# Redesigning a minibinder for an ArsR/SmtB family transcription factor

The target, an ArsR/SmtB family transcription factor from Nocardiopsis: MDRTHLDERSDEAVSGRPSSPGAEPAYSPERADDIASLLKAAADPTRLRLLHAIATAPGGQAYVQDLVATLEVSQPTASHHLRKLLDAGLLERRREGKRSWYSLSTDRGSALRDLLGLSDTST

The starting binder: SEEELKEAMKLIEEIVELIKSGKGTWEDIKKKVRKFIRKNPGISVGDAVAAVIAIIFMKELEEEEKKKKS

All structures here are computed, so every effect on binding is a prediction rather than a measurement.

## 1. What does leucine 5 to valine do?

Leu5, in the binder's first helix, rests against the target's Leu48 and Arg49.

Result: The modelled interaction gets stronger, and this becomes the working design. Val5 keeps the target's Arg49 and trades Leu48 for Pro45. The shorter side chain may fit this spot more neatly.

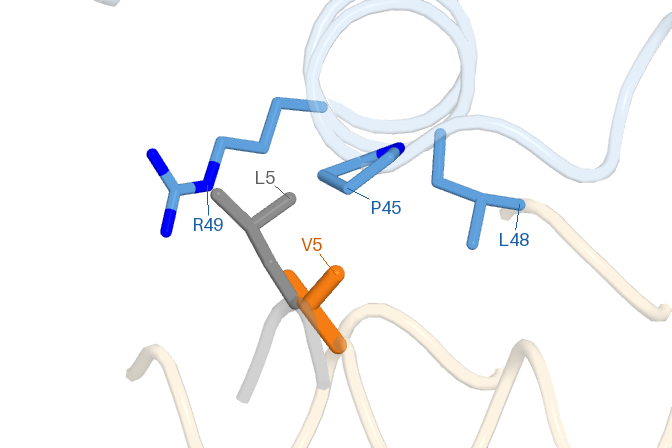
Leucine 5 to valine, with the old side chain in gray, the new in orange, and the target's Pro45, Leu48 and Arg49 in blue. Only one of the repeated predictions is pictured each time, with dashes for its possible hydrogen bonds; the text goes by what most predictions agree on, which may be fewer bonds.

## 2. How does methionine 9 to serine fare?

One turn along, the binder's Met9 lies against the target's Asp44, Pro45 and Leu48.

Result: The design is far less likely to bind, by the model, and is dropped. No reliable binding arrangement emerges. Small, polar serine probably cannot replace methionine's long nonpolar chain as an anchor.

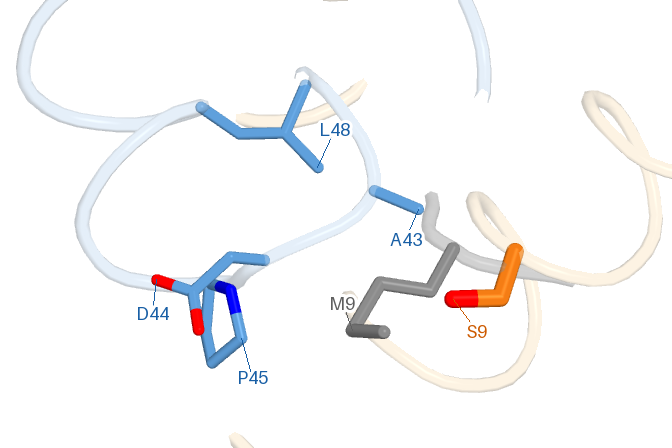
Methionine 9 to serine, beside the target's Ala43, Asp44, Pro45 and Leu48.

## 3. What about valine 45 to phenylalanine?

Val45, in the binder's third helix, touches the target's Leu48.

Result: The change is predicted to weaken binding and is not kept. Phe45 reaches the target's His52 as well as Leu48, but its rigid ring may be too bulky here.

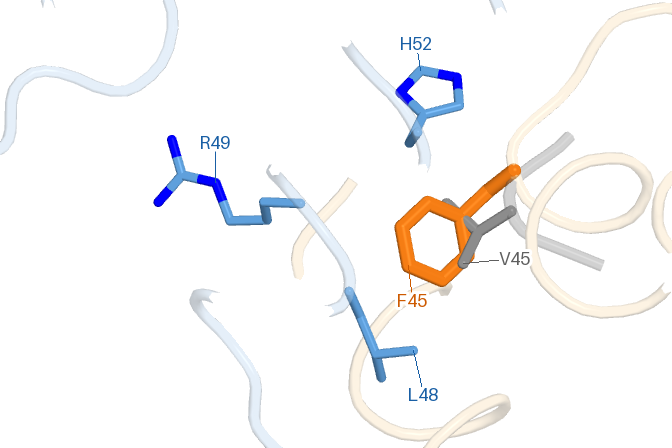
Valine 45 to phenylalanine near the target's Leu48, Arg49 and His52, with the old binder overlaid on the new pose.

## 4. What comes of aspartate 47 to tyrosine, alanine 51 to glycine and methionine 58 to arginine?

The binder's Asp47 grazes the target's His52 and Thr56, Ala51 sits against Leu104, and Met58 brushes Thr106.

Result: The trio scores above the working design and replaces it. Tyr47 meets the target's Leu116, while Gly51 makes only faint contact and Arg58 nothing consistent. The binder's Arg34 gains a hydrogen bond to the target's Asp114 backbone. Covering leucine with a ring could help, but no change can be credited individually.

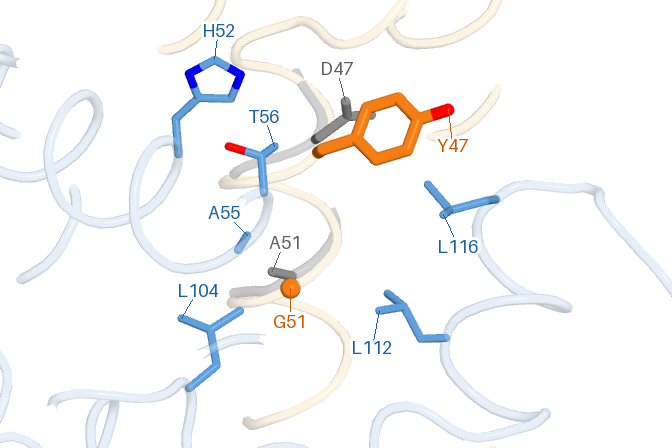
Aspartate 47 to tyrosine and alanine 51 to glycine, with the target's His52, Thr56, Leu104 and Leu116.

## 5. What does tryptophan 26 to arginine do?

Trp26, in the binder's second helix, touches the target's Leu115 and forms a backbone hydrogen bond with Tyr27.

Result: The modelled interaction gets weaker, so tryptophan stays. Arg26 only skims the target's Tyr27. A flexible, charged chain is probably a poor substitute for a broad ring beside leucine.

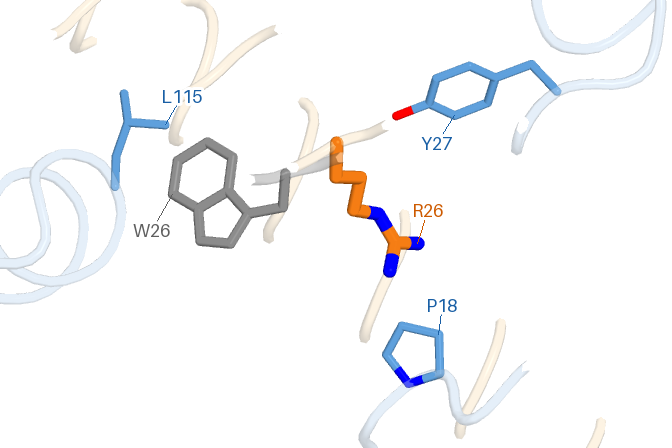
Tryptophan 26 to arginine, with the target's Pro18, Tyr27 and Leu115.

## 6. How does glycine 51 to alanine fare?

This restores the binder's original residue where Gly51 lightly touches the target's Leu104, Thr106 and Leu112.

Result: Predicted binding is essentially unchanged, and glycine remains. Ala51 settles against the target's Leu104 and Leu112. Either small residue seems acceptable, suggesting that glycine did not drive the gain in design 4.

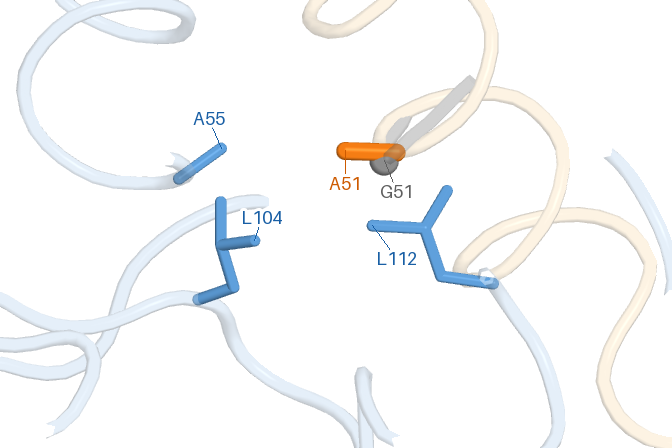
Glycine 51 to alanine, with the target's Ala55, Leu104 and Leu112.

## 7. What about isoleucine 55 to alanine?

The binder's Ile55 nestles among the target's Leu90, Leu104, Ser105 and Thr106.

Result: This scores far below the working design and is discarded. Of those target partners, Ala55 retains only Thr106, and the binder shifts position. A lone methyl group likely leaves this partly hydrophobic site underfilled.

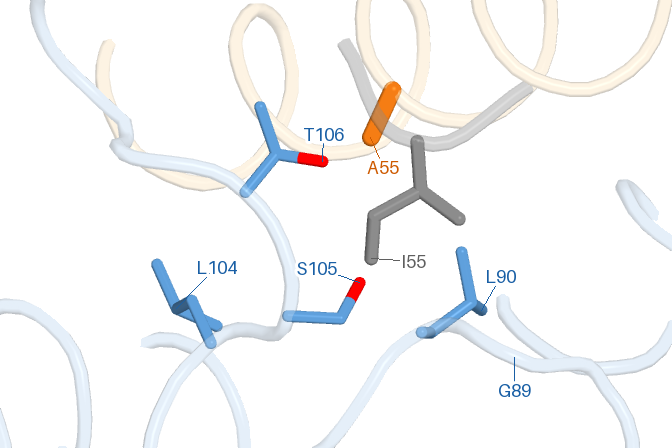
Isoleucine 55 to alanine, with the target's Leu90, Leu104, Ser105 and Thr106.

## 8. What comes of isoleucine 43 to alanine, tyrosine 47 to phenylalanine and alanine 54 to arginine?

The binder's Ile43 touches the target's Thr56 and makes a backbone hydrogen bond with His52. Its Tyr47 and Ala54 meet the target's Leu116 and Leu112, respectively.

Result: The design scores about level and is not adopted. Ala43 preserves both interactions, Phe47 only grazes the target's Leu112, and Arg54 lies against Ala111. These positions may be tolerant, or gains and losses may cancel.

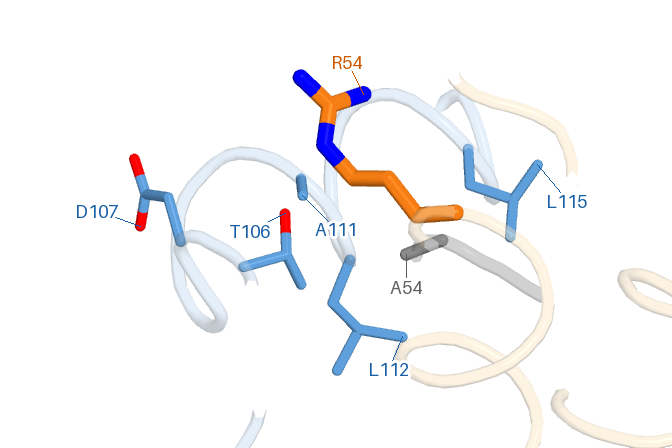
Alanine 54 to arginine, with the target's Thr106, Ala111 and Leu112.

## 9. What does alanine 50 to methionine do?

Ala50, in the binder's third helix, contacts the target's Leu116.

Result: The change is predicted to impair binding severely, so alanine stays. Met50 adds the target's Leu112, but the binder's Arg34 loses its hydrogen bonds to the backbone of the target's Asp114 and Leu115. The longer chain may crowd this stretch of the target.

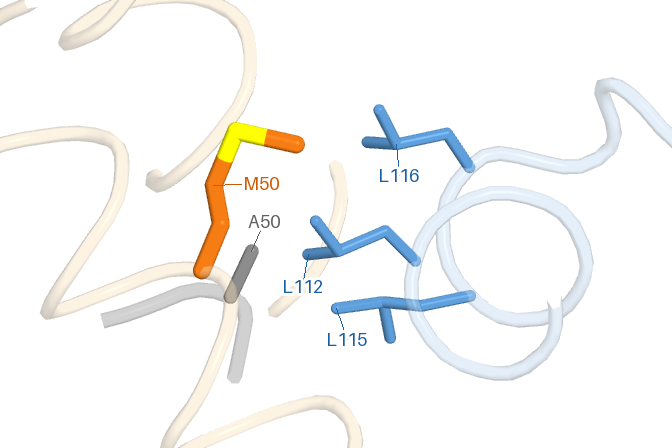
Alanine 50 to methionine, with the target's Leu112, Leu115 and Leu116.

## 10. How do arginine 34 to glutamate, glutamate 60 to lysine and leucine 61 to methionine fare?

The binder's Arg34 hydrogen-bonds to the target's backbone at Asp114 and Leu115. Its Glu60 forms a salt bridge with the target's Arg31, and its Leu61 touches Ala111.

Result: The modelled interaction gets much weaker, and none is kept. The binder moves, Lys60 pairs with the target's Asp34, and Glu34 and Met61 make only glancing contact. Glutamate cannot donate arginine's hydrogen bonds, which may contribute, though the three effects are inseparable.

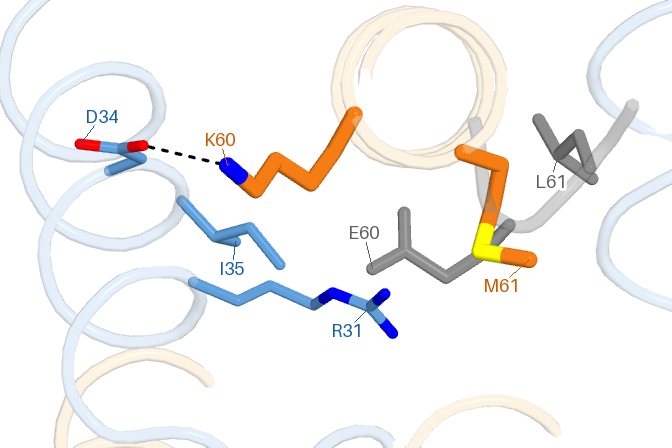
Glutamate 60 to lysine and leucine 61 to methionine near the target's Arg31, Asp34 and Ile35, with the old binder overlaid on the new pose.

## 11. What about tryptophan 26 to phenylalanine, alanine 48 to tyrosine and isoleucine 55 to asparagine?

The binder's Trp26 engages the target's Tyr27 and Leu115, Ala48 sits against Leu51 and His52, and Ile55 occupies the site around Leu90 and Leu104.

Result: Binding is predicted to weaken, and the working design stands. Tyr48 spreads across the target's His52, Ala55, Thr56 and Arg108, but Phe26 merely brushes Tyr27 and Asn55 keeps only Thr106. Designs 5 and 7 make lost packing at binder positions 26 and 55 a plausible cause.

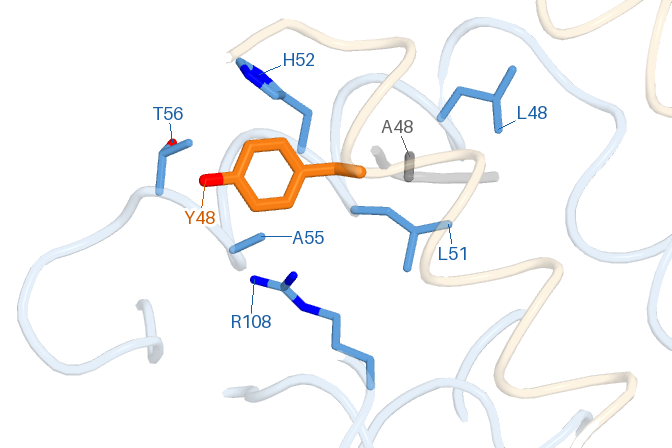
Alanine 48 to tyrosine, with the target's Leu51, His52, Ala55, Thr56 and Arg108.

## 12. What does valine 45 to isoleucine do?

In the working design, the binder's Val45 only lightly touches the target's Leu48 and His52.

Result: The model finds this about equally likely to bind, so valine remains. Ile45 sits more firmly against both. There seems to be room for an extra carbon, but no reward for it.

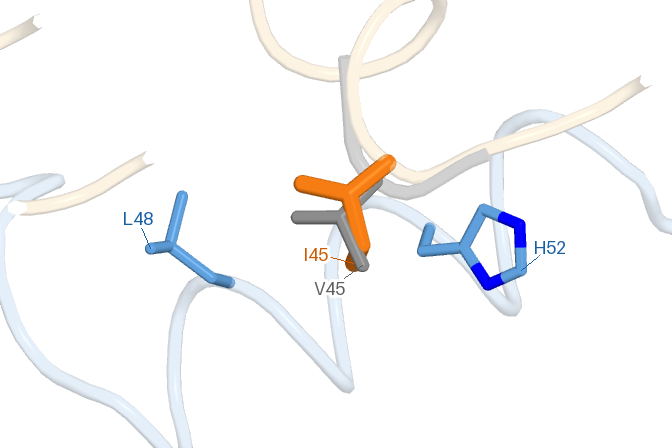
Valine 45 to isoleucine, with the target's Leu48 and His52.

## 13. What comes of isoleucine 19 to tryptophan, valine 52 to leucine and glutamate 65 to lysine?

The binder's Ile19 meets the target's Tyr27, Ala32 and Ile35, while Val52 meets Ala42, Leu51 and Leu90. Its Glu65 has no regular partner.

Result: The combination scores far below the working design and is set aside. Trp19 and Leu52 keep the same partners, and Lys65 grazes the target's Ser110 and Asp114. These contacts do not explain the drop, though crowding is possible.

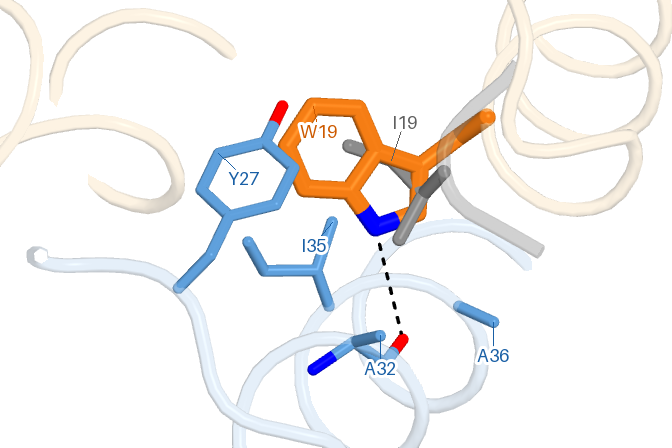
Isoleucine 19 to tryptophan, with the target's Tyr27, Ala32, Ile35 and Ala36.

## 14. How do isoleucine 56 to valine, phenylalanine 57 to leucine and glutamate 65 to glutamine fare?

The binder's Ile56 touches the target's Ile35, Leu38 and Leu39 and makes a backbone hydrogen bond with Arg31. Its Phe57 lies on the target's Tyr27 and Ile35, while Glu65 lacks a partner.

Result: This design is much less likely to bind, by the model, and is dropped. The binder shifts, Val56 loses the target's Leu39 and Arg31, and neither Leu57 nor Gln65 holds a contact. Shrinking two neighboring hydrophobic residues probably loosens the fit.

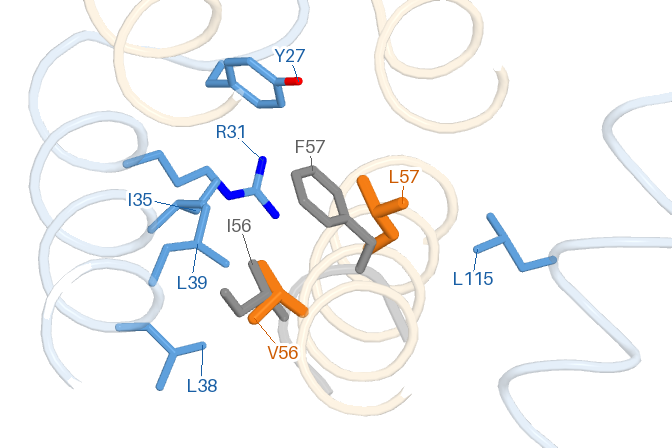
Isoleucine 56 to valine and phenylalanine 57 to leucine, with the target's Tyr27, Arg31, Ile35, Leu38 and Leu39.

## 15. What about glycine 24 to methionine, isoleucine 43 to threonine and valine 45 to glutamate?

The binder's Gly24 skims the target's Ala26 and Tyr27, Ile43 engages His52 and Thr56, and Val45 brushes Leu48 and His52.

Result: The changes are predicted to impair binding and are not kept. Met24 adds no partners, Thr43 loses contact, and Glu45 just reaches the target's Arg49 without forming a salt bridge. The two polar replacements may suit this surface poorly.

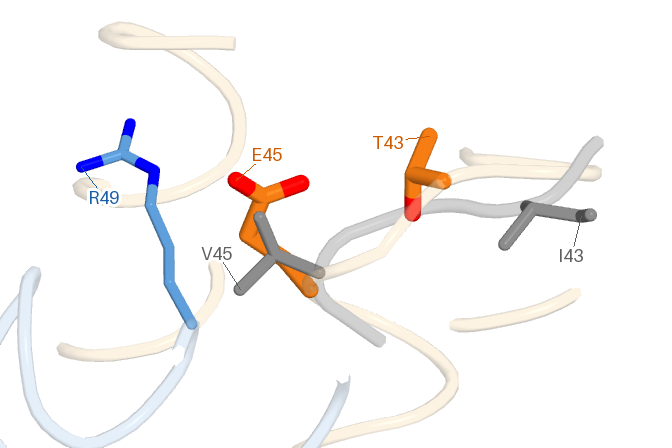
Isoleucine 43 to threonine and valine 45 to glutamate near the target's Arg49, with the old binder overlaid on the new pose.

## 16. What does lysine 68 to isoleucine do?

Lys68, in the binder's fourth helix, has no consistent contact with the target.

Result: The change is predicted to strengthen binding and joins the working design. Ile68 only grazes the target's Leu115. Elsewhere, the binder's Glu60 gains a hydrogen bond to the target's Tyr27, while its Trp26 and Arg34 lose theirs, so those bonds appear dispensable. A nonpolar neighbor may suit the leucine, but the contacts leave the gain largely unexplained.

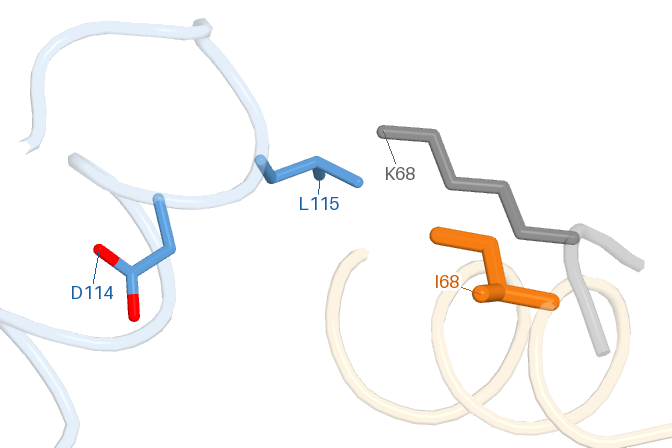
Lysine 68 to isoleucine, with the target's Asp114 and Leu115.

## What the predictions favor

Design 16 is the best overall, scoring far above the start with a confidently predicted interface. It carries Val5, Tyr47, Gly51, Arg58 and Ile68.

Its sequence: SEEEVKEAMKLIEEIVELIKSGKGTWEDIKKKVRKFIRKNPGISVGYAVAGVIAIIFRKELEEEEKKIKS

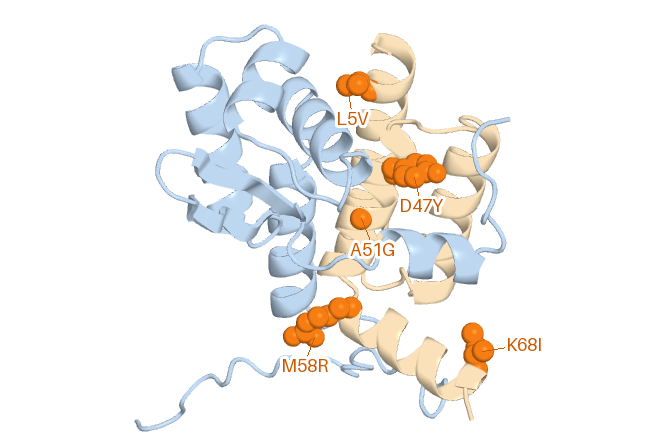
The final complex, with the target in pale blue, the binder in pale orange and the changed side chains as orange spheres.

The predictions favor well-fitted hydrophobic packing. The clearest anchors are the binder's Met9, against the target's Pro45 and Leu48, and its Ile55, by the target's Leu90. Both seem to need substantial nonpolar side chains, and tryptophan is preferred at binder position 26. The binder's Ile12, Val16, Ile19, Val52, Ile56 and Phe57 cover the target's surface from Tyr27 to Leu51, although none was tested alone.

Elsewhere on the binder, the model prefers compact residues: valine at 5, valine or isoleucine at 45, alanine at 50, and glycine or alanine at 51. Isoleucine beats lysine at 68, while Tyr47 and Arg58 have support only as part of a group.

The predictions argue against shrinking the anchors, putting a charge at binder position 26, or adding a ring at 45 or a long chain at 50. Reversing the binder's charges at 34 and 60 is also suspect, though that was tried only alongside another change.